The binding site on bacterial orotate phosphoribosyltransferase posed a problem of mixed chemistry. Aromatic and aliphatic side chains lay among loops bearing arginines, aspartates and exposed backbone, so a binder had to cover nonpolar surface while accommodating charges of both signs. The starting design was a 94-residue minibinder that met this surface with two helices and their adjoining loops. All structures and binding effects described here were computed, and none was measured in an experiment.

Target sequence: MKHSSTAIAQLLLEAGAVVLSPDRPFRFASGILSPIYCDNRLLLAQVSARRTITEAMCQQISDELLNTEVIAGTATAGVPWAAWVAHELSLPMAYVRSGAKKYGRGQQVEGGVQANQRVVVIEDLISTGGSSLDAVAGLRQINALVADCFAIFTYEMEESKQRFNAAGVRLMTLTNLSTLLDVAAQQNYIRAEHRSLISDWASDPAGWADRAGISAE

Starting binder, the initial baseline: QPLRTPFELFRDYLGDNGLDDLFNPPDEGDEGEEAEKKYELFALFGRAQAEFHQQYQRLLAAGEATEENLLAVIRKIYPSVKEQHEAILERFSQ

This is the structural model for those sequences.
Amino acid sequence: MKHSSTAIAQLLLEAGAVVLSPDRPFRFASGILSPIYCDNRLLLAQVSARRTITEAMCQQISDELLNTEVIAGTATAGVPWAAWVAHELSLPMAYVRSGAKKYGRGQQVEGGVQANQRVVVIEDLISTGGSSLDAVAGLRQINALVADCFAIFTYEMEESKQRFNAAGVRLMTLTNLSTLLDVAAQQNYIRAEHRSLISDWASDPAGWADRAGISAE
Amino acid sequence: QPLRTPFELFRDYLGDNGLDDLFNPPDEGDEGEEAEKKYELFALFGRAQAEFHQQYQRLLAAGEATEENLLAVIRKIYPSVKEQHEAILERFSQ
Repeated sequence: MKHSSTAIAQLLLEAGAVVLSPDRPFRFASGILSPIYCDNRLLLAQVSARRTITEAMCQQISDELLNTEVIAGTATAGVPWAAWVAHELSLPMAYVRSGAKKYGRGQQVEGGVQANQRVVVIEDLISTGGSSLDAVAGLRQINALVADCFAIFTYEMEESKQRFNAAGVRLMTLTNLSTLLDVAAQQNYIRAEHRSLISDWASDPAGWADRAGISAE
Repeated sequence: QPLRTPFELFRDYLGDNGLDDLFNPPDEGDEGEEAEKKYELFALFGRAQAEFHQQYQRLLAAGEATEENLLAVIRKIYPSVKEQHEAILERFSQ
């Protein structure tokens, strides 16, 4: 069964994986305010939601990435999804350890990736894109062919768009912030006037509070 | 003044009734036990919102999604959220 971007956005909101609070923003320890938080780890325990997302990823890979030879997850959050997708598609799996250090002391890539294999990188969430593209760089260092990253959700940050373009990697997602905000407004998670307030956050999260006229204090 | 959405009503009730620390998710600067505690508290909020959503949909289907009925649902959910909140805090005070 096909699963639309709208249906996946609805699922994330219903599961509580995405929470919106534009009028009472979340306060991080850094002092940054955010009207949104996404934690897709909540999906791991929700069997129906987890199955739906896995099916949706598998279908889109079959439809658009027929030449995929390996499914690679970004550690840690991408690994479960990569495992379920690779299992369903009967493809080899790998995962890429996080962090920038220890490349010369141990392998960043675990599992069976050979030179010139086409690898799709699986991620649960794209914010800035830094961790995902570090994983791509690690795979490319062992001469894997990585042109695609596939995530459940993206905030659609300008920084991520620029990074993926610069790296020559296509970002595919099951859903995105724009779609999620449309569903959230339609389903009364947020007021309609708050849609643009939240979407403005994605353009520059650190500056958002000032632009919105919200005191960090 | 615009009416609060059902989810704003739910969030405000929790915050006004001693559960405002559910709204402080971890970020990159949080490490170790503090990050884990913030994650568990915020995960509780996500699960509570998911349960509230289910009850809200039942009220909508019945044509009964008034603020009065929403508050009744919220008050019914709250004791379990409070109990789980206390359990999380106790685990991290050890």

## Mutant 1: Phe23 to Arg

According to the structural model, changing binder Phe23 to Arg left binding about the same. This loop phenylalanine had only grazed target Phe26 and Arg27. Arginine rested on target Phe26 and hydrogen-bonded to Ser21 and the Arg24 backbone, but repulsion from Arg24 may have offset those gains. The baseline stood.

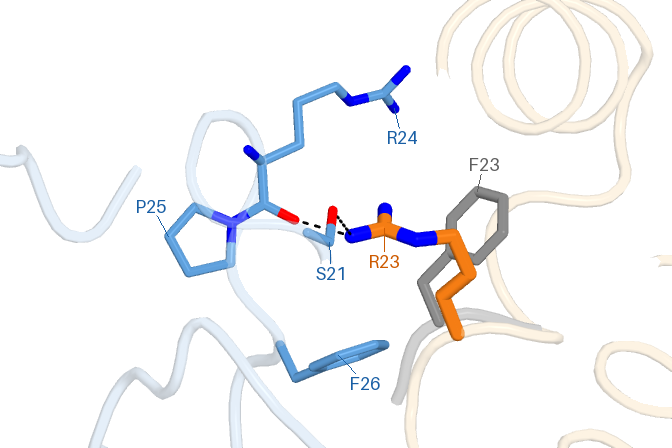
Phe23 (gray) to Arg (orange), with target Ser21, Arg24, Pro25 and Phe26 in blue. Each close-up shows one of several predicted models, with close polar atoms joined by dashes; a bond that most other predictions lack is treated as absent in the text.

## Mutant 2: Leu3 to Glu, Arg47 to Leu

This mutant was predicted to engage the target more strongly than the baseline did. In the second helix, Arg47 had lacked a steady partner, whereas leucine met target Leu42. Binder position 3 still only brushed target Arg191. The nonpolar pairing seemed the likelier cause, although neither mutation was tested alone. Both were carried forward.

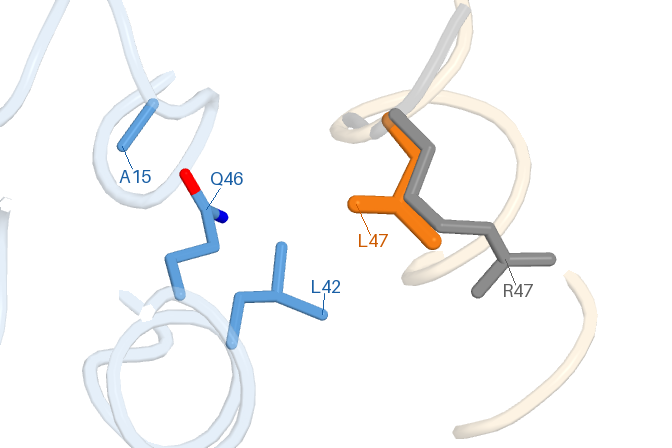
Arg47 to Leu, with target Ala15, Leu42 and Gln46.

## Mutant 3: Lys38 to Glu, Phe42 to Trp, Ala50 to Val

When these mutations were introduced into the second helix, predicted binding weakened. Trp42 and Val50 added bulk without finding new partners, Glu38 made no steady contact, and binder Leu47 parted from target Leu42. The larger side chains may have unsettled the helix's fit. None was kept.

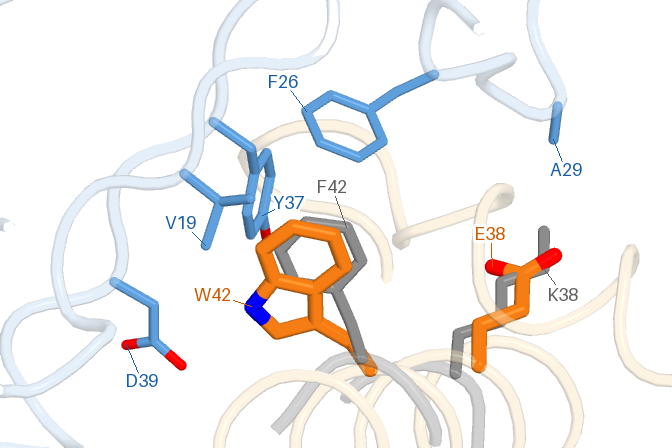
Phe42 to Trp and Lys38 to Glu, with target Val19, Phe26, Ala29 and Tyr37.

## Mutant 4: Glu8 to His

With Glu8 changed to His in the first helix, modelled binding was enhanced. Glutamate had formed a salt bridge with target Arg191 but sat near the negative charge of target Asp23. Histidine gave up the bridge and lay against Asp23, plausibly relieving repulsion. This mutant became the baseline.

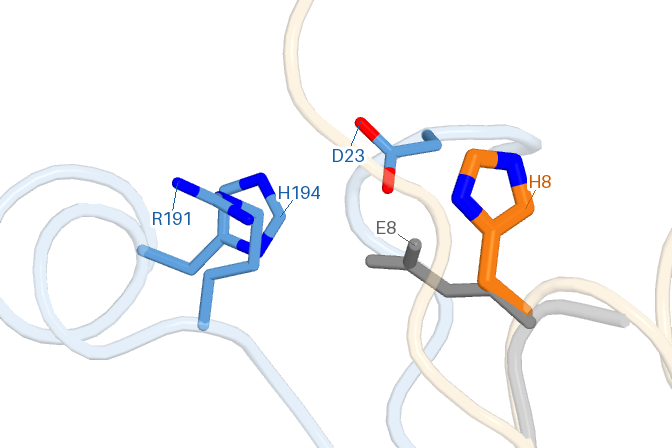
Glu8 to His, with target Asp23, Arg191 and His194.

## Mutant 5: Phe23 to Arg alongside His8

When Phe23 to Arg was applied to this baseline, predicted binding went down sharply. By now the phenylalanine lay against target Arg24 and Phe26 and shared a backbone hydrogen bond with Arg27. Arginine lost that bond and again brought positive charge near target Arg24. The loop apparently had more to lose than in mutant 1, and Phe23 stayed.

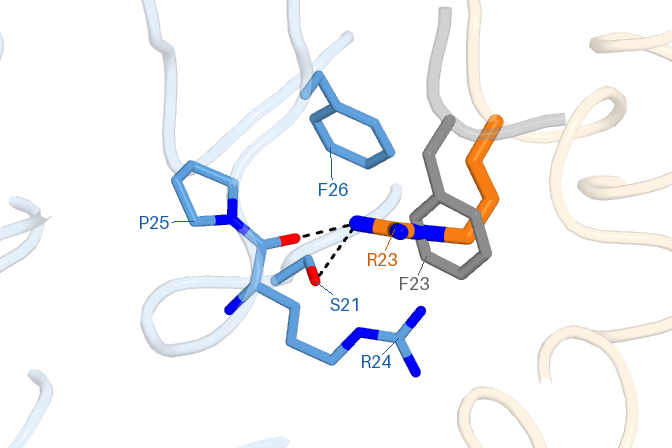
Phe23 to Arg, with target Ser21, Arg24, Pro25 and Phe26.

## Mutant 6: Phe42 to Ala

In the model, Phe42 to Ala left binding essentially unaffected. The second-helix ring had touched target Val19, Phe26, Tyr37 and Asp39, of which alanine reached only Tyr37. Binder Gln49 picked up target Val19, but the contacts did not fully explain the tolerance. The baseline was retained.

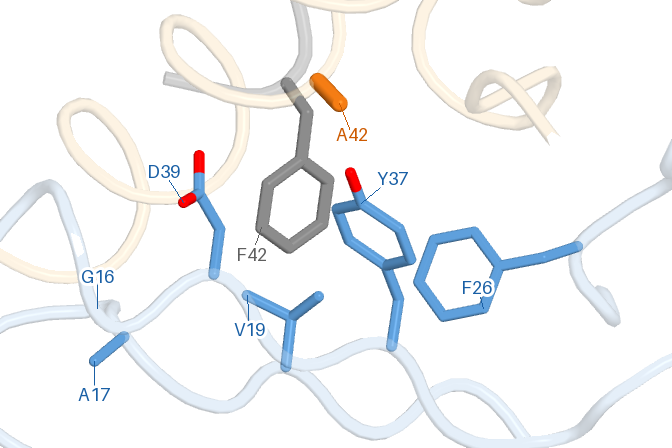
Phe42 to Ala, with target Val19, Phe26, Tyr37 and Asp39.

## Mutant 7: Glu3 to Pro, Leu22 to Pro, Tyr56 to His

This mutant was computed to engage the target far less strongly than the baseline did. Both loop prolines preserved their predecessors' contacts. In the second helix, His56 touched target Asn188 without tyrosine's hydrogen bond, and binder Thr5 lost its bond to the Asn188 backbone. Those losses, or strain from the prolines, could have been responsible. The set was dropped.

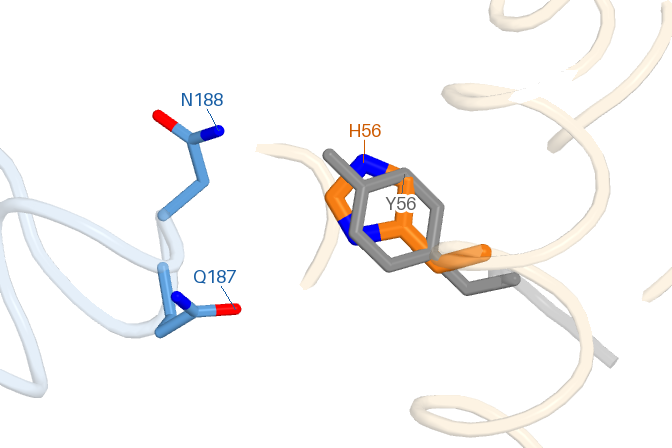
Tyr56 to His, with target Gln187 and Asn188.

## Mutant 8: His8 to Glu, Gly15 to Leu, Phe23 to Arg

Once these mutations were introduced, predicted binding improved. Glu8 recovered its salt bridge with target Arg191, along with its proximity to Asp23. In the first helix, Leu15 leaned on target Arg24, whose long side chain offers nonpolar surface that glycine had scarcely reached.

Binder Arg23 sat near the positive charges of target Arg24 and Arg27, but this time it preserved the backbone bond to Arg27 and added a bond to the target's Pro25 backbone. Binder Asp20 also gained a backbone hydrogen bond to target Arg27. No single mutation could be credited, and all three entered the baseline.

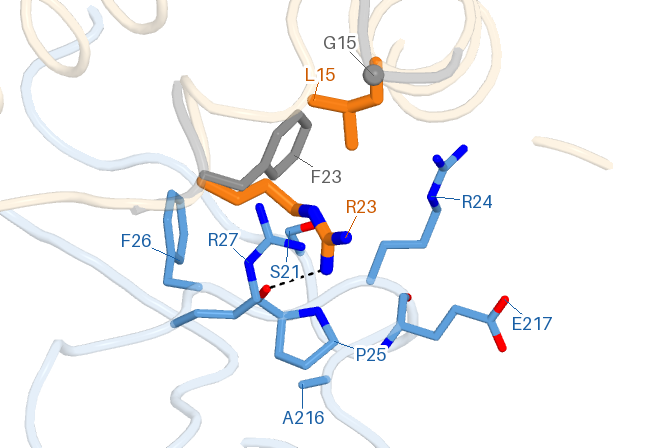
Phe23 to Arg and Gly15 to Leu, with target Arg24, Pro25, Phe26 and Arg27.

## Mutant 9: Asp12 to Gly, Leu15 to Phe, Phe42 to Tyr

With these mutations applied, computed binding was reduced. Tyr42 added hydrogen bonds to the backbone of target Ala17, Val19 and Tyr37, and Phe15 stayed against target Arg24. Gly12, however, surrendered a salt bridge to Arg24 and may have loosened the first helix, possibly outweighing the new bonds. The baseline stood.

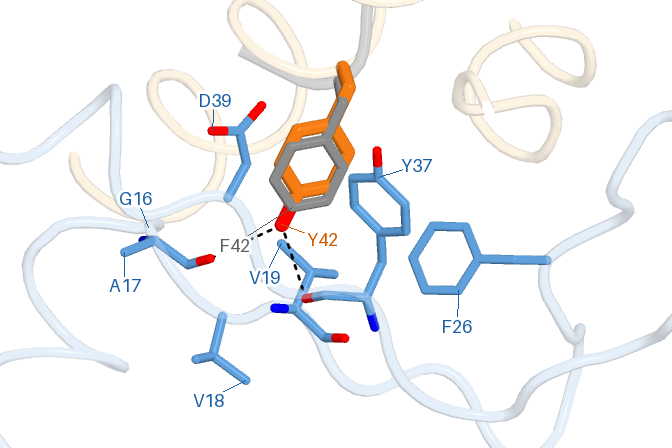
Phe42 to Tyr, with target Ala17, Val19, Phe26 and Tyr37.

## Mutant 10: Gly46 to Leu, Tyr56 to Asn

When this pair was applied to the second helix, predicted binding fell steeply. Gly46 had skimmed target Ala15, Gly16, Val19 and Leu42. Leucine settled on Leu42, while binder Phe42 lost target Val19, suggesting crowding. The short Asn56 also gave up tyrosine's bond to target Asn188. Either could have hurt, and neither was kept.

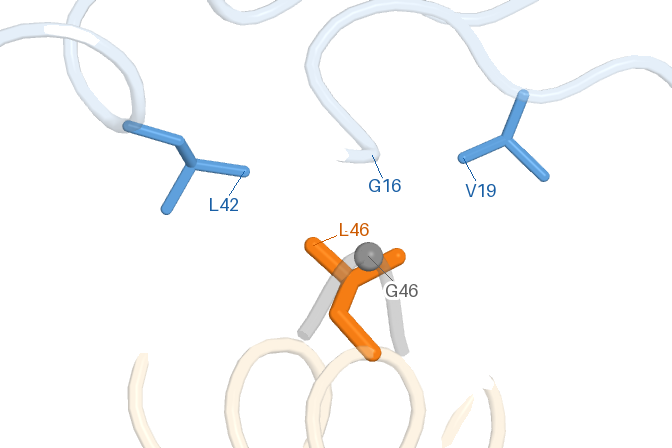
Gly46 to Leu, with target Gly16, Val19 and Leu42.

## Mutant 11: Arg23 to Met, Asn24 to Glu, Pro25 to Val

According to the model, these loop mutations made little difference to binding. Met23 removed the like-charge pairings and kept the backbone bond to target Arg27. Glu24 exchanged a hydrogen bond to that arginine for a salt bridge, and Val25 bonded to its backbone. The contacts did not explain why no benefit followed, and the baseline was unchanged.

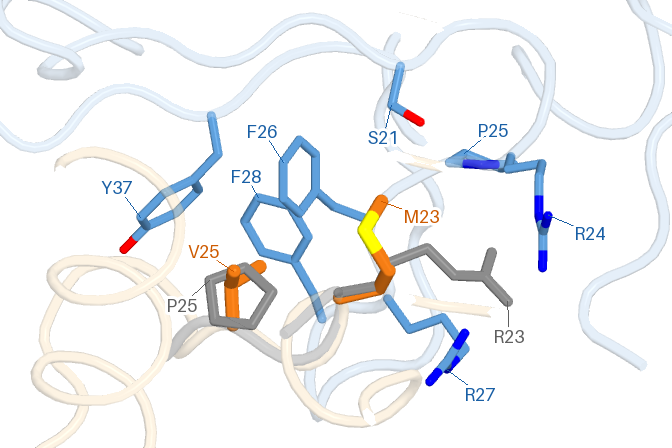
Arg23 to Met and Pro25 to Val, with target Phe26, Arg27, Phe28 and Tyr37.

## Mutant 12: Tyr39 to Trp

The Tyr39 to Trp mutant was predicted to engage the target about as strongly as the baseline did. Both rings lay against target Asp39 and Arg41 from the second helix. Tryptophan's extra hydrogen bond to the aspartate apparently added little, and tyrosine stayed.

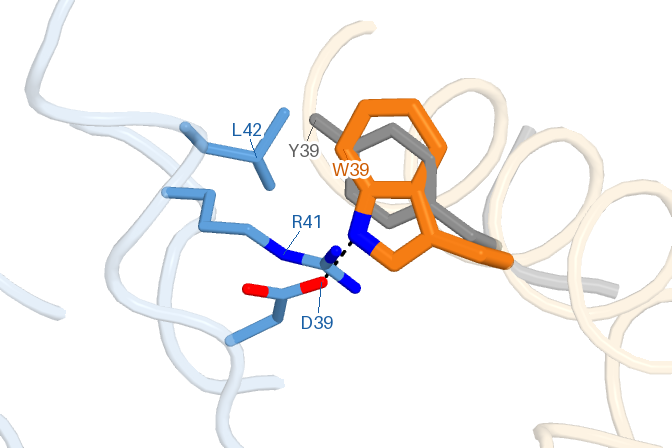
Tyr39 to Trp, with target Asp39, Arg41 and Leu42.

## Mutant 13: Arg4 to Asp

When Arg4 to Asp was introduced, modelled binding stayed about the same. Neither residue in this N-terminal loop held a steady target contact, which probably explained the indifference to charge reversal. Arg4 was retained.

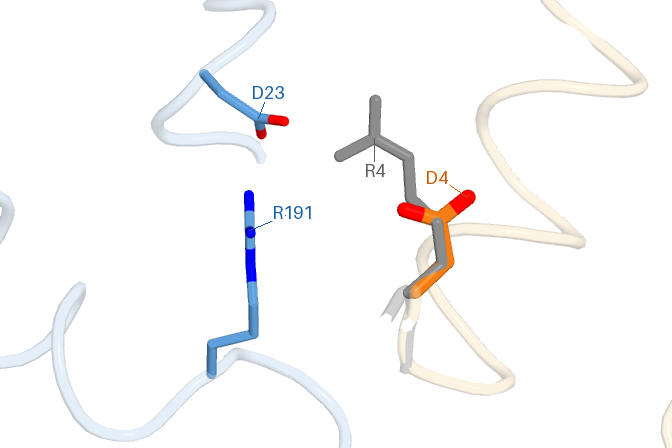
Arg4 to Asp, with target Asp23 and Arg191.

## Mutant 14: Arg11 to Glu, Arg23 to Asp

With both charges reversed, predicted binding was greatly reduced. In the first helix, Glu11 kept a hydrogen bond to target Ser21 but lost arginine's salt bridge to target Asp23 and contact with Arg24. The new loop aspartate touched only target Phe26, and neither it nor binder Asp20 remained bonded to target Arg27. The damage could not be apportioned, and both mutations were discarded.

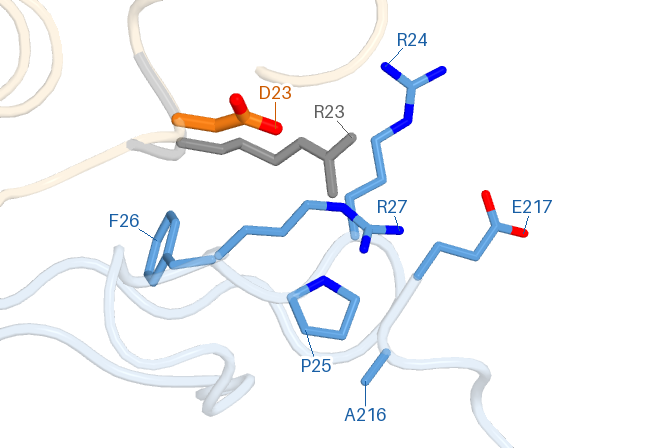
Arg23 to Asp, with target Arg24, Pro25, Phe26 and Arg27.

## Mutant 15: Pro25 to Ile

When Pro25 to Ile was applied to the loop, computed binding stayed flat. Isoleucine covered the same target Phe26, Phe28 and Tyr37 and, having the amide hydrogen that proline lacks, gained a backbone bond with Arg27. Binder Pro26 lost its bond to target Tyr37, perhaps an even trade. Pro25 stayed.

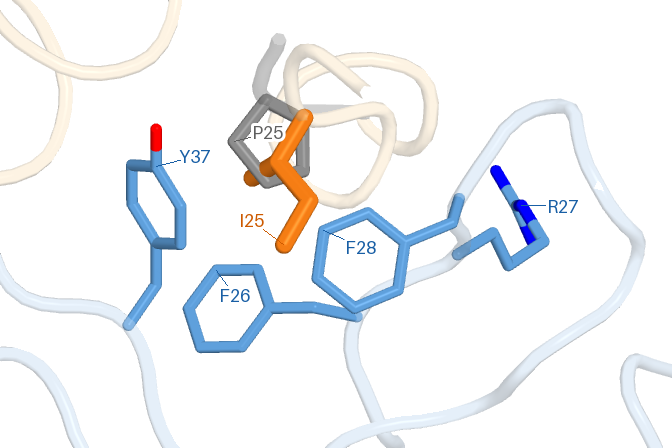
Pro25 to Ile, with target Phe26, Arg27, Phe28 and Tyr37.

## Mutant 16: Asp16 to Glu, Pro25 to Leu

The model indicated that this pair left binding much as it was. Glu16 preserved the first helix's salt bridge to target Arg24. Leu25 kept the aromatic contacts and added backbone bonds with target Arg27 and Ala29, but binder Pro26 came away from target Tyr37, suggesting another trade. Neither mutation was adopted.

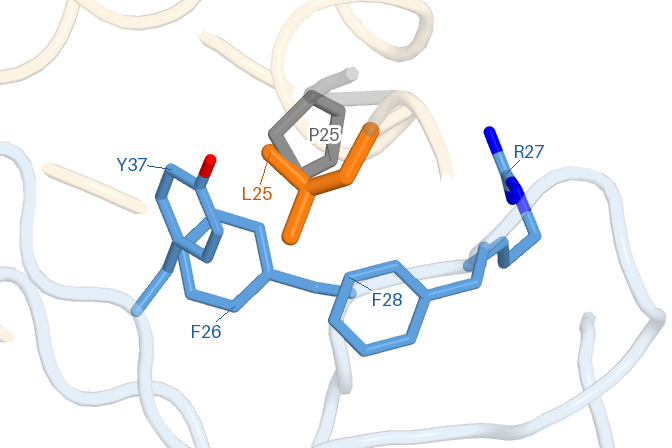
Pro25 to Leu, with target Phe26, Arg27, Phe28 and Tyr37.

## Mutant 17: Phe42 to Met

The Phe42 to Met mutant was expected to bind about as strongly as the baseline. Methionine retained target Phe26 and Tyr37 but released Val19 and Asp39. As with alanine, the full ring seemed dispensable. The baseline stood.

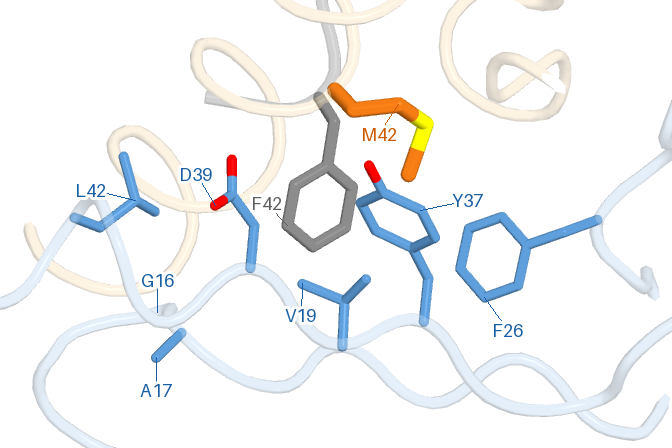
Phe42 to Met, with target Val19, Phe26, Tyr37 and Asp39.

## Mutant 18: Phe7 to Met, Ala43 to Val, Gly46 to Phe

When these helical mutations were introduced, predicted binding weakened severely. Met7 still touched target Tyr189, but Val43 lost alanine's contact with target Leu42. Phe46 pressed on target Ala15, Gly16 and Leu42, while binder Phe42 and Phe45 lost target Asp39 and Val19, respectively. Bulk at position 46 may again have wedged the helix away, though it was never tested alone. None was kept.

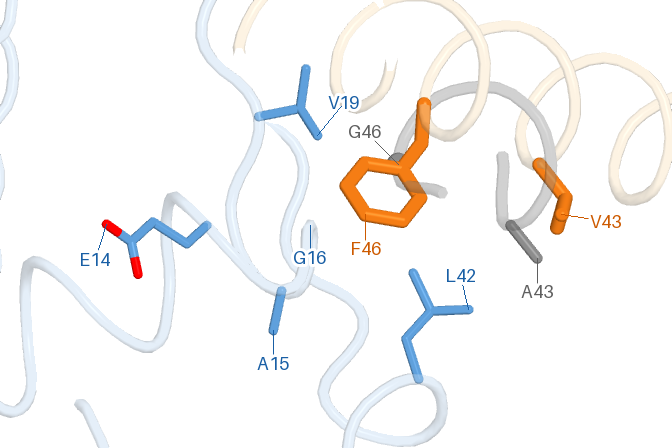
Gly46 to Phe and Ala43 to Val, with target Ala15, Gly16, Val19 and Leu42.

## The design and its site

Mutant 8 was the best design overall, with a confidently modelled interface and far better predicted binding than the start. Its net mutations were Leu3 to Glu, Gly15 to Leu, Phe23 to Arg and Arg47 to Leu.

Final binder: QPERTPFELFRDYLLDNGLDDLRNPPDEGDEGEEAEKKYELFALFGLAQAEFHQQYQRLLAAGEATEENLLAVIRKIYPSVKEQHEAILERFSQ

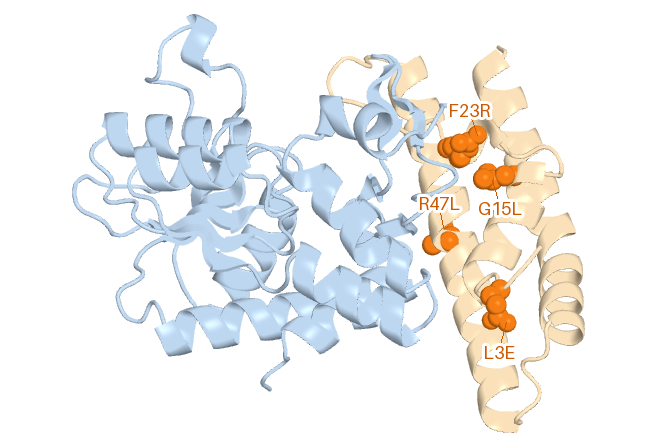
The final complex, with the target in pale blue, the binder in pale orange and side chains differing from the start as orange spheres.

On the binder's first helix, the predictions favored a positive residue at 11 facing target Asp23, and acids at 12 and 16 with leucine at 15 around target Arg24. Histidine helped at binder position 8 when tested alone, although the best combination carried glutamate. In the loop, position 23 accepted Phe, Arg or Met where its backbone bond to target Arg27 survived, and position 25 accepted proline or a branched aliphatic residue against the target's aromatic rings.

On the second helix, they favored an aromatic residue at 39, small residues at 43 and 46, leucine at 47 against target Leu42, and tyrosine at 56, which joined binder Thr5 in bonding to target Asn188. Binder position 42 tolerated smaller nonpolar side chains, while Trp and Tyr appeared only in poorer mutants. Most of these preferences were inferred from combined mutations. With that limit, the predictions argued against adding bulk at binder position 46, shortening Tyr56, removing Asp12, or placing acids at 11 and 23.